The target is the acyl carrier protein of Ruminococcus gnavus: MRYRNMEIENEIRKIVCSHVDVVLDPDKIQNNGTFDLLGINSINFIRIIIELEEKYSCEFDIDMLSFDAYPNFGEFVKYVKSIVPEN

The starting antibody Fv, numbered sequentially along each chain, is: VH: EVQLLESGGGLVQPGGSLRLSCAASGFTVRKYEMSWVRQAPGKGLEWVSAITPGIGITYYADSVKGRFTISRDNSKNTLYLQMNSLRAEDTAVYYCARGLFITTSPNGLWGRGTLVTVSS VL: QSVLTQPPSVSAAPGQKVTISCSGSSSNIGKDDVSWYQQLPGTAPKLLIYDNSKRPSGIPDRFSGSKSGTSATLGITGLQTGDEADYYCGTADVSLDAFVFGGGTKLTVL

Structure prediction before any mutation:
Amino acid sequence: MRYRNMEIENEIRKIVCSHVDVVLDPDKIQNNGTFDLLGINSINFIRIIIELEEKYSCEFDIDMLSFDAYPNFGEFVKYVKSIVPEN
Amino acid sequence: EVQLLESGGGLVQPGGSLRLSCAASGFTVRKYEMSWVRQAPGKGLEWVSAITPGIGITYYADSVKGRFTISRDNSKNTLYLQMNSLRAEDTAVYYCARGLFITTSPNGLWGRGTLVTVSS
Amino acid sequence: QSVLTQPPSVSAAPGQKVTISCSGSSSNIGKDDVSWYQQLPGTAPKLLIYDNSKRPSGIPDRFSGSKSGTSATLGITGLQTGDEADYYCGTADVSLDAFVFGGGTKLTVL
């Protein structure tokens, strides 16, 4: 149970790091970090969403497509976990 | 065999409207980003519009905002560009393309283009 | 006026090398990957380089791409007469929420 949730979080970290224009270690993303401090913008955020939707066969709610919907990285991870199919 | 085929171009008066179609085969349009790119005679390429995979977030160049609408019909596997309030400067060959703006398409798929002429 | 600046033309002899520059800003090349397109006379554009330096299948390794800061460069070695074409750089611009092309460079092989 917990190992699957940690695996999803680790994948989210890797996908986020692959779309920002700065070199960033996935393990160094702080849960309380805001997206503007991570170098996220409207374009690379949509790229992150599209990759996550394909990987996990899920769809974000329309009001969750802006990075402004998330107070920090940890809340983004929580939302993604909530929409990933259980099996 | 993947391919894109544009249609719907033609001669239209300023202020008129046209709808361009781009029929896709060999892949599912909803699963890819799709774009329209135009090229005025003797000029360079100008990106016009894009629609993202999935629910379809739309983007437009400033030169066409409020006048053009990108859409797709997933049941017909077809991309559209509705062009209203046409101007002489909209005269161009219009190409549809896969994966230019938000996502990269390593195979680089473009249609052959369709000519739109807006006569003054 | 193009957001991305390219020289209008370049030329070199067959067998030689040429480079084509693409100059942008921190809102485009400085923040996103560059692609290059080849347009042979009378044809649709073709993807030549993506992700700054990667070649699609079927593009020979004499075509190369690189990016530094807010500028990108397309390199072509072993020039052939069949390389005569217009070449465009392209990238996303985060301030415009748009894709932008350079103005194009006409390559002549003499």

All structures here are modelled, and every effect on binding is computed from them rather than measured.

For heavy-chain H:I57W with light-chain L:D93Y, the model expects binding to fall far below that of the starting design, our reference. H:Ile57 rests against the target's Ile46 and Leu65 (target residues take no prefix), while L:Asp93 only grazes Ile43. The large aromatics may crowd the interface, but the candidate has no reliable pose to check.

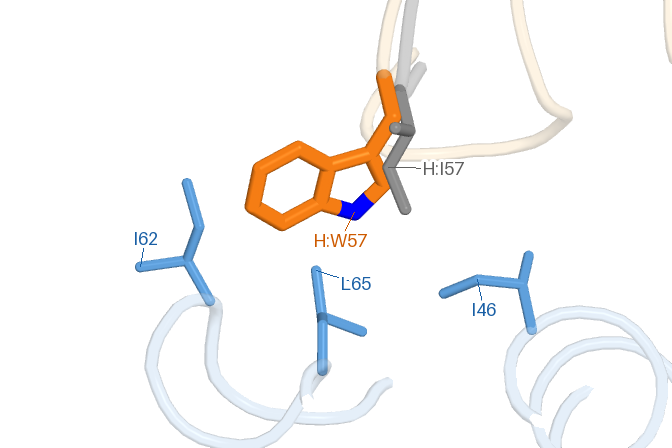
H:I57W is overlaid on the reference pose, with the old side chain gray, the new one orange, and target Ile46, Ile62 and Leu65 blue. Only one of the repeated predictions is pictured each time, with dashes for its possible hydrogen bonds; the discussion ignores those that don't recur across predictions.

Were the binder to take on H:T52W and H:I102E, the predicted result would be a large loss of binding. H:Thr52 leans on Ile50, and H:Ile102 lies against Arg47, hydrogen-bonding to it through its backbone. Glutamate might seem a natural partner for arginine, but the surrounding isoleucines probably make a poor home for charge. The new contacts cannot be placed with confidence.

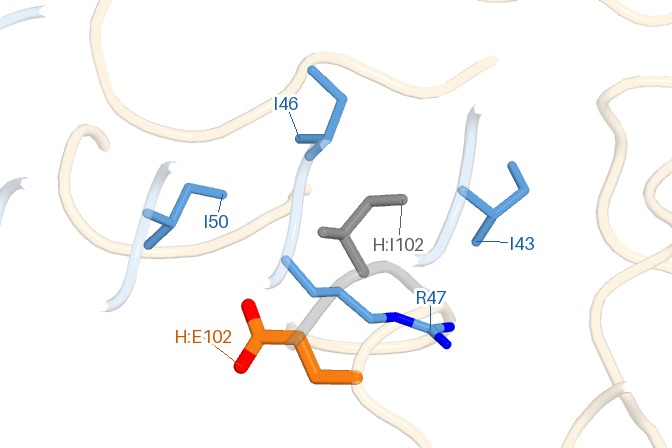
H:I102E is shown with target Ile43, Ile46, Arg47 and Ile50.

Basically, H:I102D with L:K31R pushes predicted binding sharply downward. L:Lys31 only brushes Asp21 and Asn41, and arginine preserves its charge, so suspicion falls on the acid replacing hydrophobic H:Ile102. Without a dependable pose, that remains an inference.

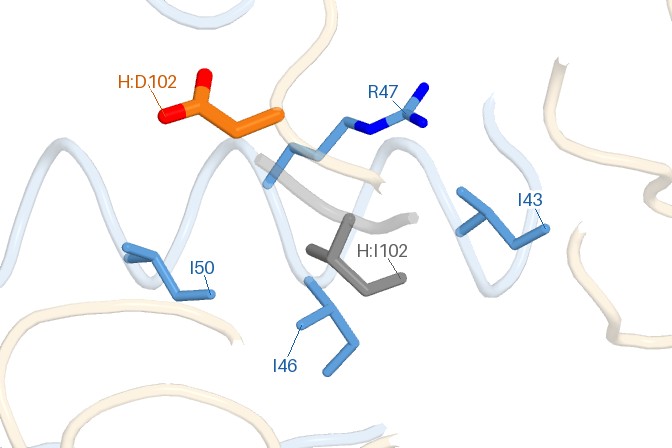
H:I102D is overlaid on the reference pose near target Ile43, Ile46, Arg47 and Ile50.

The candidate with H:I57Y and H:Y59V is expected to lose much of its affinity. It puts a ring where H:Ile57 meets Ile46 and Leu65, and removes H:Tyr59, which skims Ile46. No convincing complex emerges, though the results with both tryptophan and tyrosine suggest that H:57 has little room for aromatics.

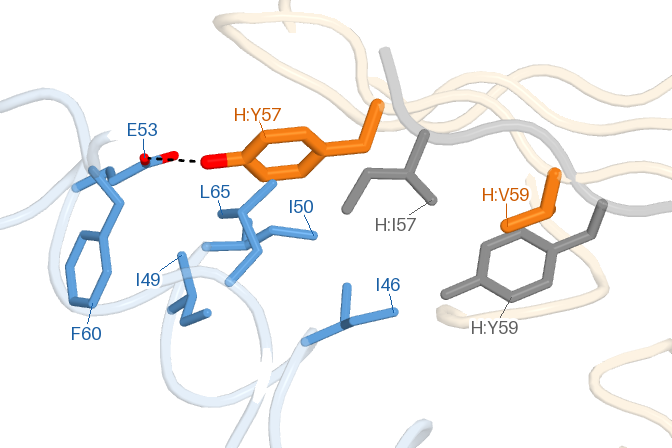
H:I57Y and H:Y59V appear with target Ile46, Ile50, Phe60 and Leu65.

Compared with the reference, H:P53R with H:I102F produces far looser modelled binding. H:Pro53 sits on Ile50, and arginine trades that compact, nonpolar ring for a long, charged chain, while phenylalanine enlarges the residue beside Arg47. The pose is too uncertain to say which change is responsible.

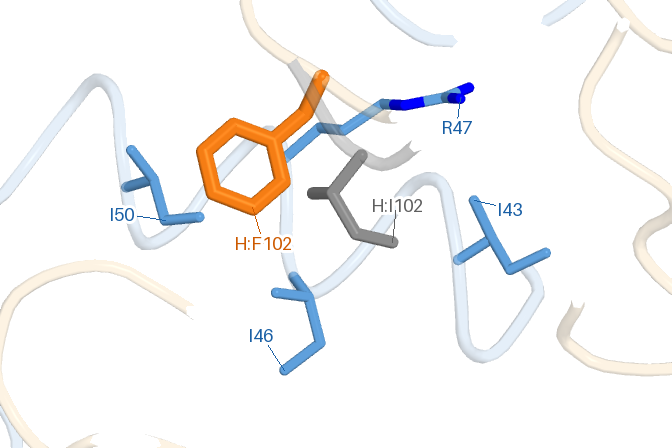
H:I102F is superposed on the reference pose beside target Ile43, Ile46, Arg47 and Ile50.

For H:Y59R with L:D32Y, the model expects binding to drop steeply. H:Tyr59 has only a glancing contact with Ile46, whereas L:Asp32 forms a salt bridge with Arg47 that tyrosine cannot make. The candidate settles into no trustworthy pose, so the cause stays open.

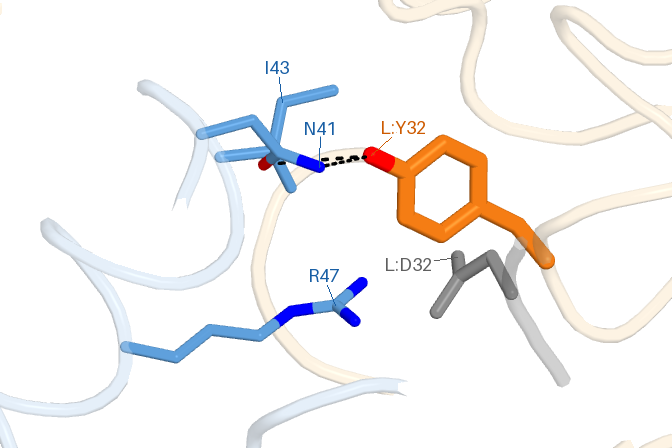
L:D32Y is shown with target Asn41, Ile43 and Arg47.

Were the binder to adopt H:I57L and H:I102F, the result would be an improvement in predicted binding, and this candidate becomes the reference. H:Leu57 keeps the contacts with Ile46 and Leu65. H:Phe102 retains the packing and backbone hydrogen bond with Arg47 and now also reaches Ile43, Ile46 and Ile50. Elsewhere, L:Ala92 picks up Ile43, while H:Thr52 leaves Ile50 and L:Asp97 loses its hydrogen bond to Ser42.

A ring covering this hydrophobic helix face is the plausible gain, although neither change is isolated. It also suggests that H:P53R was the trouble in the earlier pairing with phenylalanine.

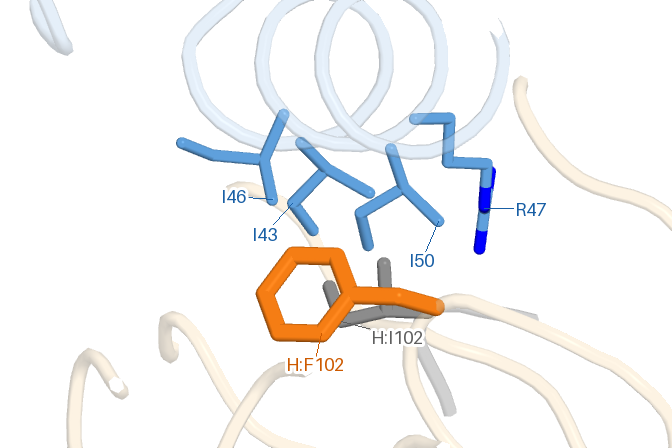
H:I102F appears with target Ile43, Ile46, Arg47 and Ile50.

In essence, H:F102W with L:D93L drives computed binding far downward. Tryptophan may overfill the space that H:Phe102 occupies among the isoleucines, or L:Asp93 may matter more than its faint contact with Ile43 implies. There is no credible pose to distinguish these possibilities.

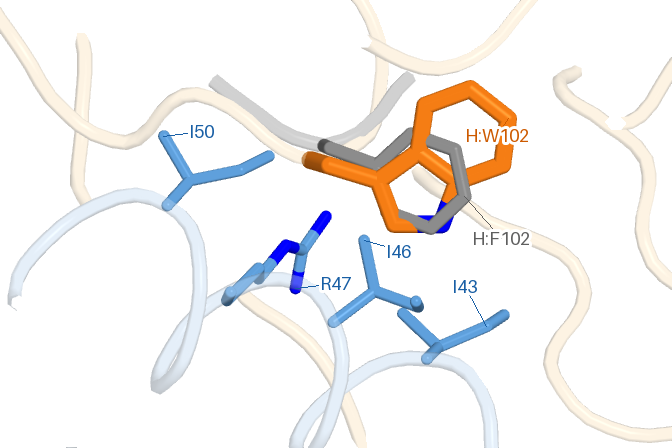
H:F102W is drawn beside target Ile43, Ile46, Arg47 and Ile50.

The candidate carrying H:G54K and H:I55R is predicted to gain affinity, and both changes enter the reference. Previously, H:Gly54 hardly reached Glu59 and H:Ile55 lay against Ile62. Now H:Lys54 runs along Glu53 and Glu59 and hydrogen-bonds to the backbone of Glu53 and Cys58. H:Arg55 contacts Glu59 and Leu65, forms a salt bridge with Glu59 and hydrogen-bonds to the backbone of Phe60. Long, positive side chains seem well suited to this acidic stretch and its accessible carbonyls, though the credit belongs to the pair.

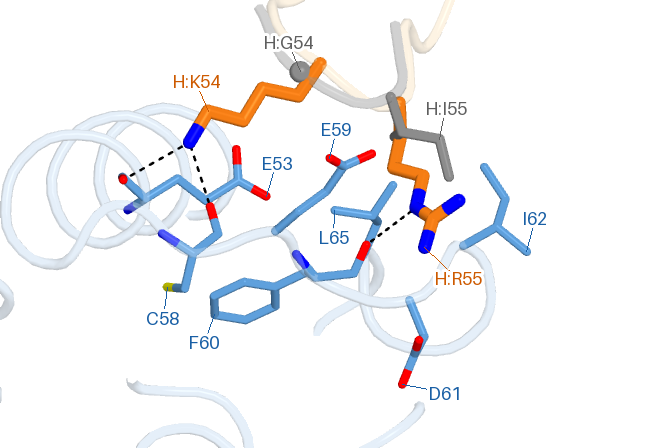
H:G54K and H:I55R are shown with target Glu53, Cys58, Glu59, Phe60 and Leu65.

Against the reference, H:T52R with H:R55P gives much weaker predicted binding. Proline can supply neither the salt bridge from H:Arg55 to Glu59 nor its hydrogen bond to Phe60, and arginine adds bulk and charge where H:Thr52 just brushes Ile46. Either could hurt, but the new arrangement is unresolved.

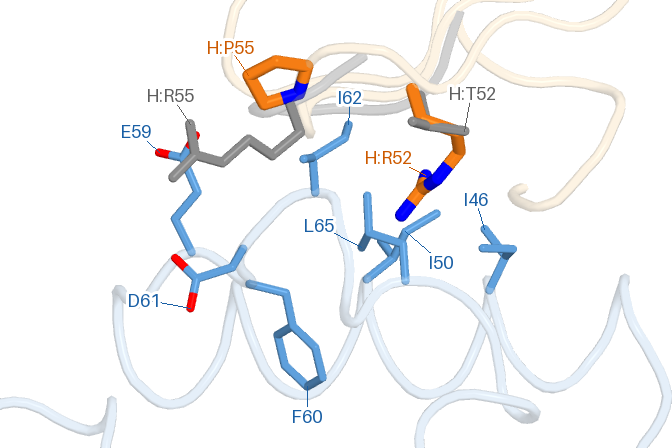
H:T52R and H:R55P are overlaid on the reference pose near target Ile46, Ile50, Glu59 and Phe60.

For L:D32G with L:V94T, the model expects binding to fall. Glycine gives up the salt bridge from L:Asp32 to Arg47 and makes no lasting contact in return. L:Thr94 touches Asn41 and Ile43 as valine did, so the emptied position is the likelier cause, although added polarity beside Ile43 could contribute.

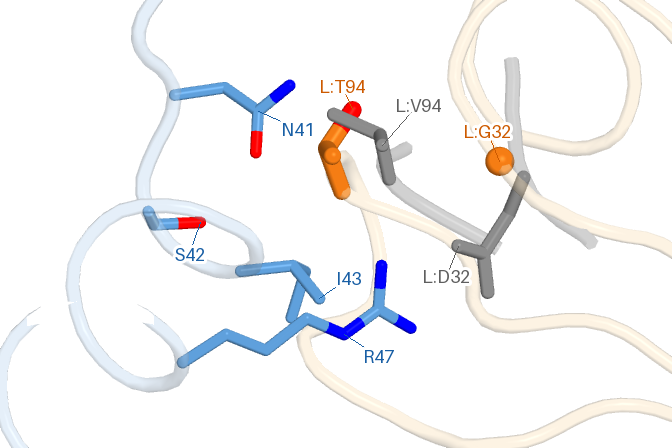
L:D32G and L:V94T appear with target Asn41, Ser42, Ile43 and Arg47.

Were the binder to carry H:K54R and L:D32R, a large loss of binding would be expected. H:Arg54 keeps the charge but loses lysine's hydrogen bonds to the target backbone, merely grazing Glu53, Glu54 and Ser57. L:Arg32 lies against Ile43, Asn44 and Arg47, replacing a salt bridge with like charges at close range. L:Asp33 pairs with Arg47 instead, apparently without making up the difference.

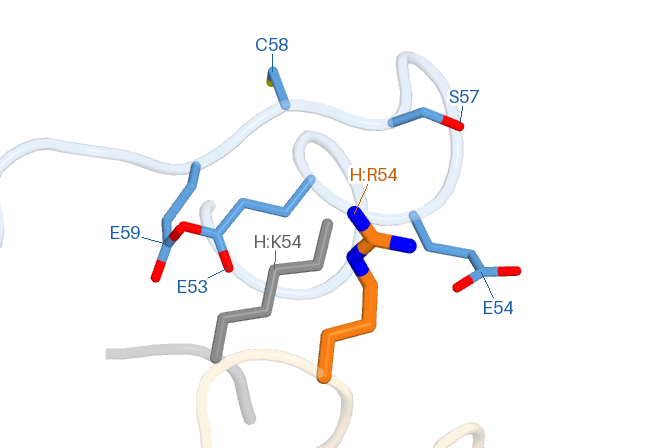
H:K54R is shown with target Glu53, Glu54, Ser57, Cys58 and Glu59.

Put simply, H:R30D with H:F102S sends predicted binding steeply downward. Aspartate reverses the charge that pairs H:Arg30 with Glu59, and serine removes the ring spanning Ile43, Ile46, Arg47 and Ile50. Both look costly, though the model cannot place this candidate reliably.

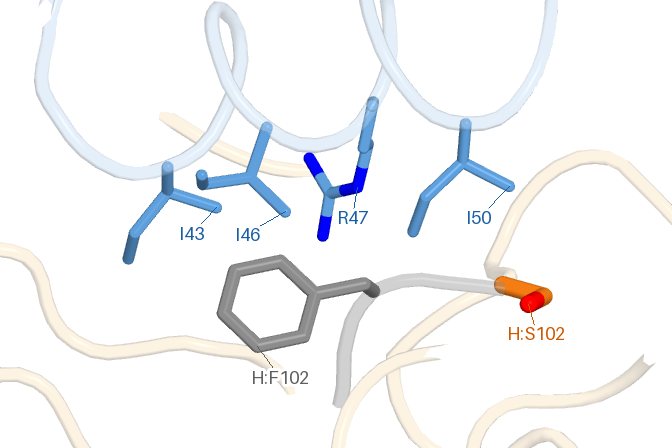
H:F102S is superposed on the reference pose near target Ile43, Ile46, Arg47 and Ile50.

The candidate with H:K54F and L:V94M is predicted to lose a great deal of affinity. H:Phe54 rests on Glu54, abandoning lysine's hydrogen bonds to Glu53 and Cys58, while L:Met94 keeps valine's contacts with Asn41 and Ile43. Together with the arginine result, this suggests that H:54 depends on lysine's particular reach to the target backbone.

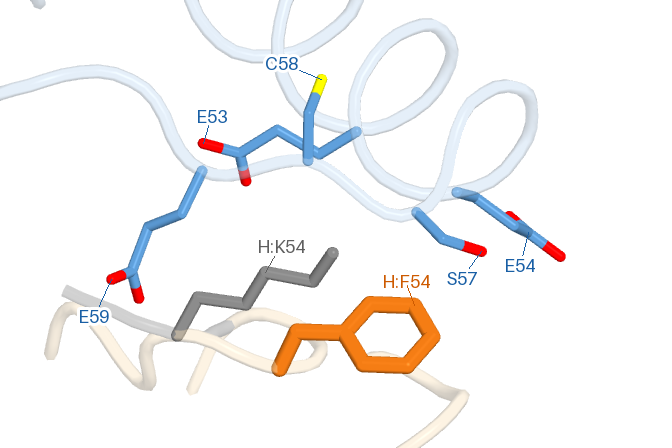
H:K54F appears with target Glu53, Glu54, Ser57, Cys58 and Glu59.

Relative to the reference, H:R30V with H:P53H produces far looser computed binding. Valine cannot maintain the salt bridge from H:Arg30 to Glu59, and histidine replaces the proline that sits on Ile50 and may help shape its own loop. With no well-defined pose, the effects cannot be separated.

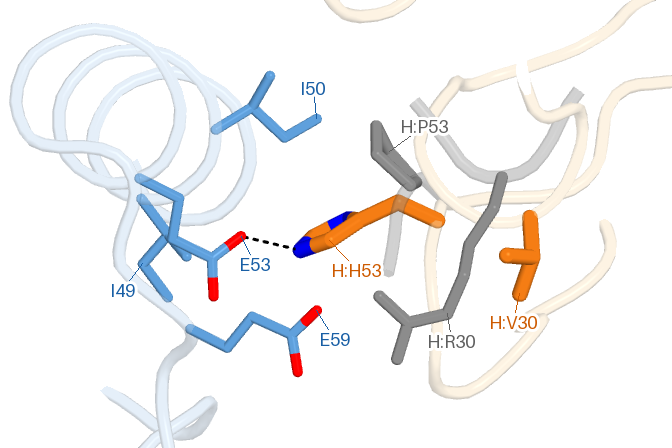
H:R30V and H:P53H are drawn with target Ile49, Ile50, Glu53 and Glu59.

For H:F101L with L:D32Y, the model expects binding to rise, making this candidate the reference. H:Leu101 keeps the hydrogen bond from its backbone to Arg47 but gives up phenylalanine's contact with Ile43. L:Tyr32 sacrifices the salt bridge to Arg47, instead covering Ile43 and hydrogen-bonding to Asn41.

That salt bridge therefore seems dispensable when other favorable contacts replace it. Tyrosine fared badly alongside H:Y59R, so either that arginine was at fault or the ring needs the room near Ile43 that leucine frees.

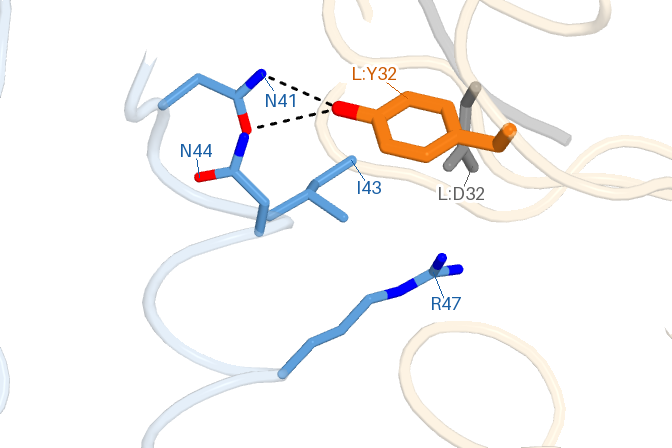
L:D32Y is shown with target Asn41, Ile43, Asn44 and Arg47.

Were the binder to take on H:P53E and L:D93L, the predicted result would be a severe loss of binding. Glutamate brings charge to where H:Pro53 meets Ile50, and leucine replaces an aspartate that scarcely reaches Ile43. No reliable pose explains the loss, but every candidate that alters either position does poorly.

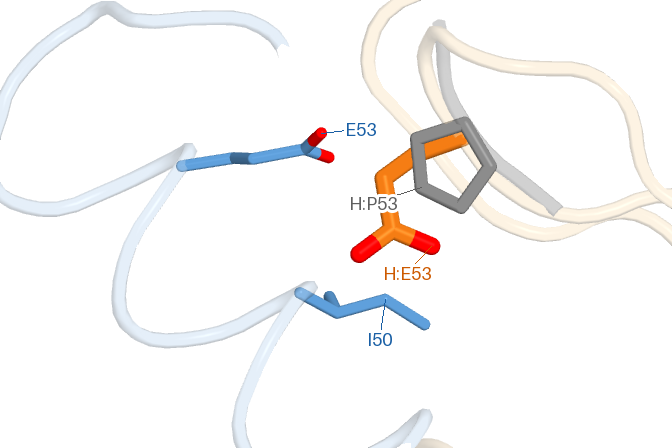
H:P53E is overlaid on the reference pose beside target Ile50 and Glu53.

The best design overall carries H:G54K, H:I55R, H:I57L, H:F101L, H:I102F and L:D32Y. Its interface is confidently modelled, and it is predicted to bind far better than the start: VH: EVQLLESGGGLVQPGGSLRLSCAASGFTVRKYEMSWVRQAPGKGLEWVSAITPKRGLTYYADSVKGRFTISRDNSKNTLYLQMNSLRAEDTAVYYCARGLLFTTSPNGLWGRGTLVTVSS VL: QSVLTQPPSVSAAPGQKVTISCSGSSSNIGKYDVSWYQQLPGTAPKLLIYDNSKRPSGIPDRFSGSKSGTSATLGITGLQTGDEADYYCGTADVSLDAFVFGGGTKLTVL

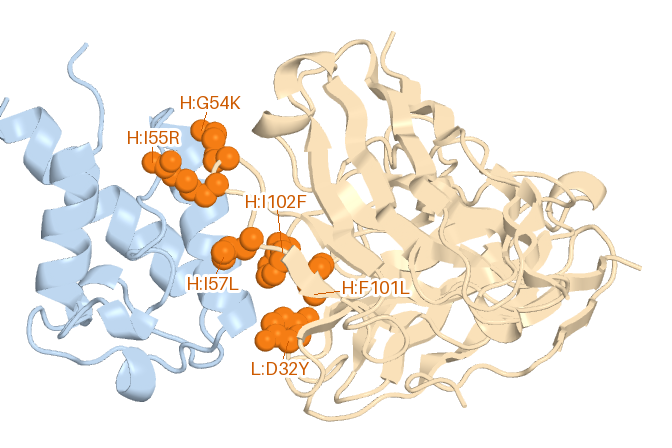
The whole final complex has the target in pale blue, the binder in pale orange and the changed side chains as orange spheres.

The predictions favor hydrophobic cover over the target's helical Ile43, Ile46 and Ile50. Phenylalanine at H:102 spans that face, supported by H:Pro53 and H:Thr103 on Ile50 and by L:Ala92 and L:Tyr32 on Ile43. The tyrosine is favored in company with H:Leu101, whose backbone holds Arg47, and an aliphatic residue at H:57 suits nearby Leu65.

Along the acidic loop, they favor positive hydrogen-bond donors: H:Arg30 for Glu59, H:Lys54 for the Cys58 backbone, and H:Arg55 for Glu59, Asp61 and the Phe60 backbone. In the final model, the light chain adds polar links from L:Lys31 to Asp21, L:Tyr32 to Asn41 and L:Asp97 to Ser42.

Because the changes come in pairs, the cautions are tentative. The predictions disfavor acids, serine or tryptophan at H:102, aromatics at H:57, bulky residues at H:52, and glycine or arginine at L:32. They also favor keeping H:Pro53, H:Tyr59, L:Asp93 and the basic residues facing the acidic loop.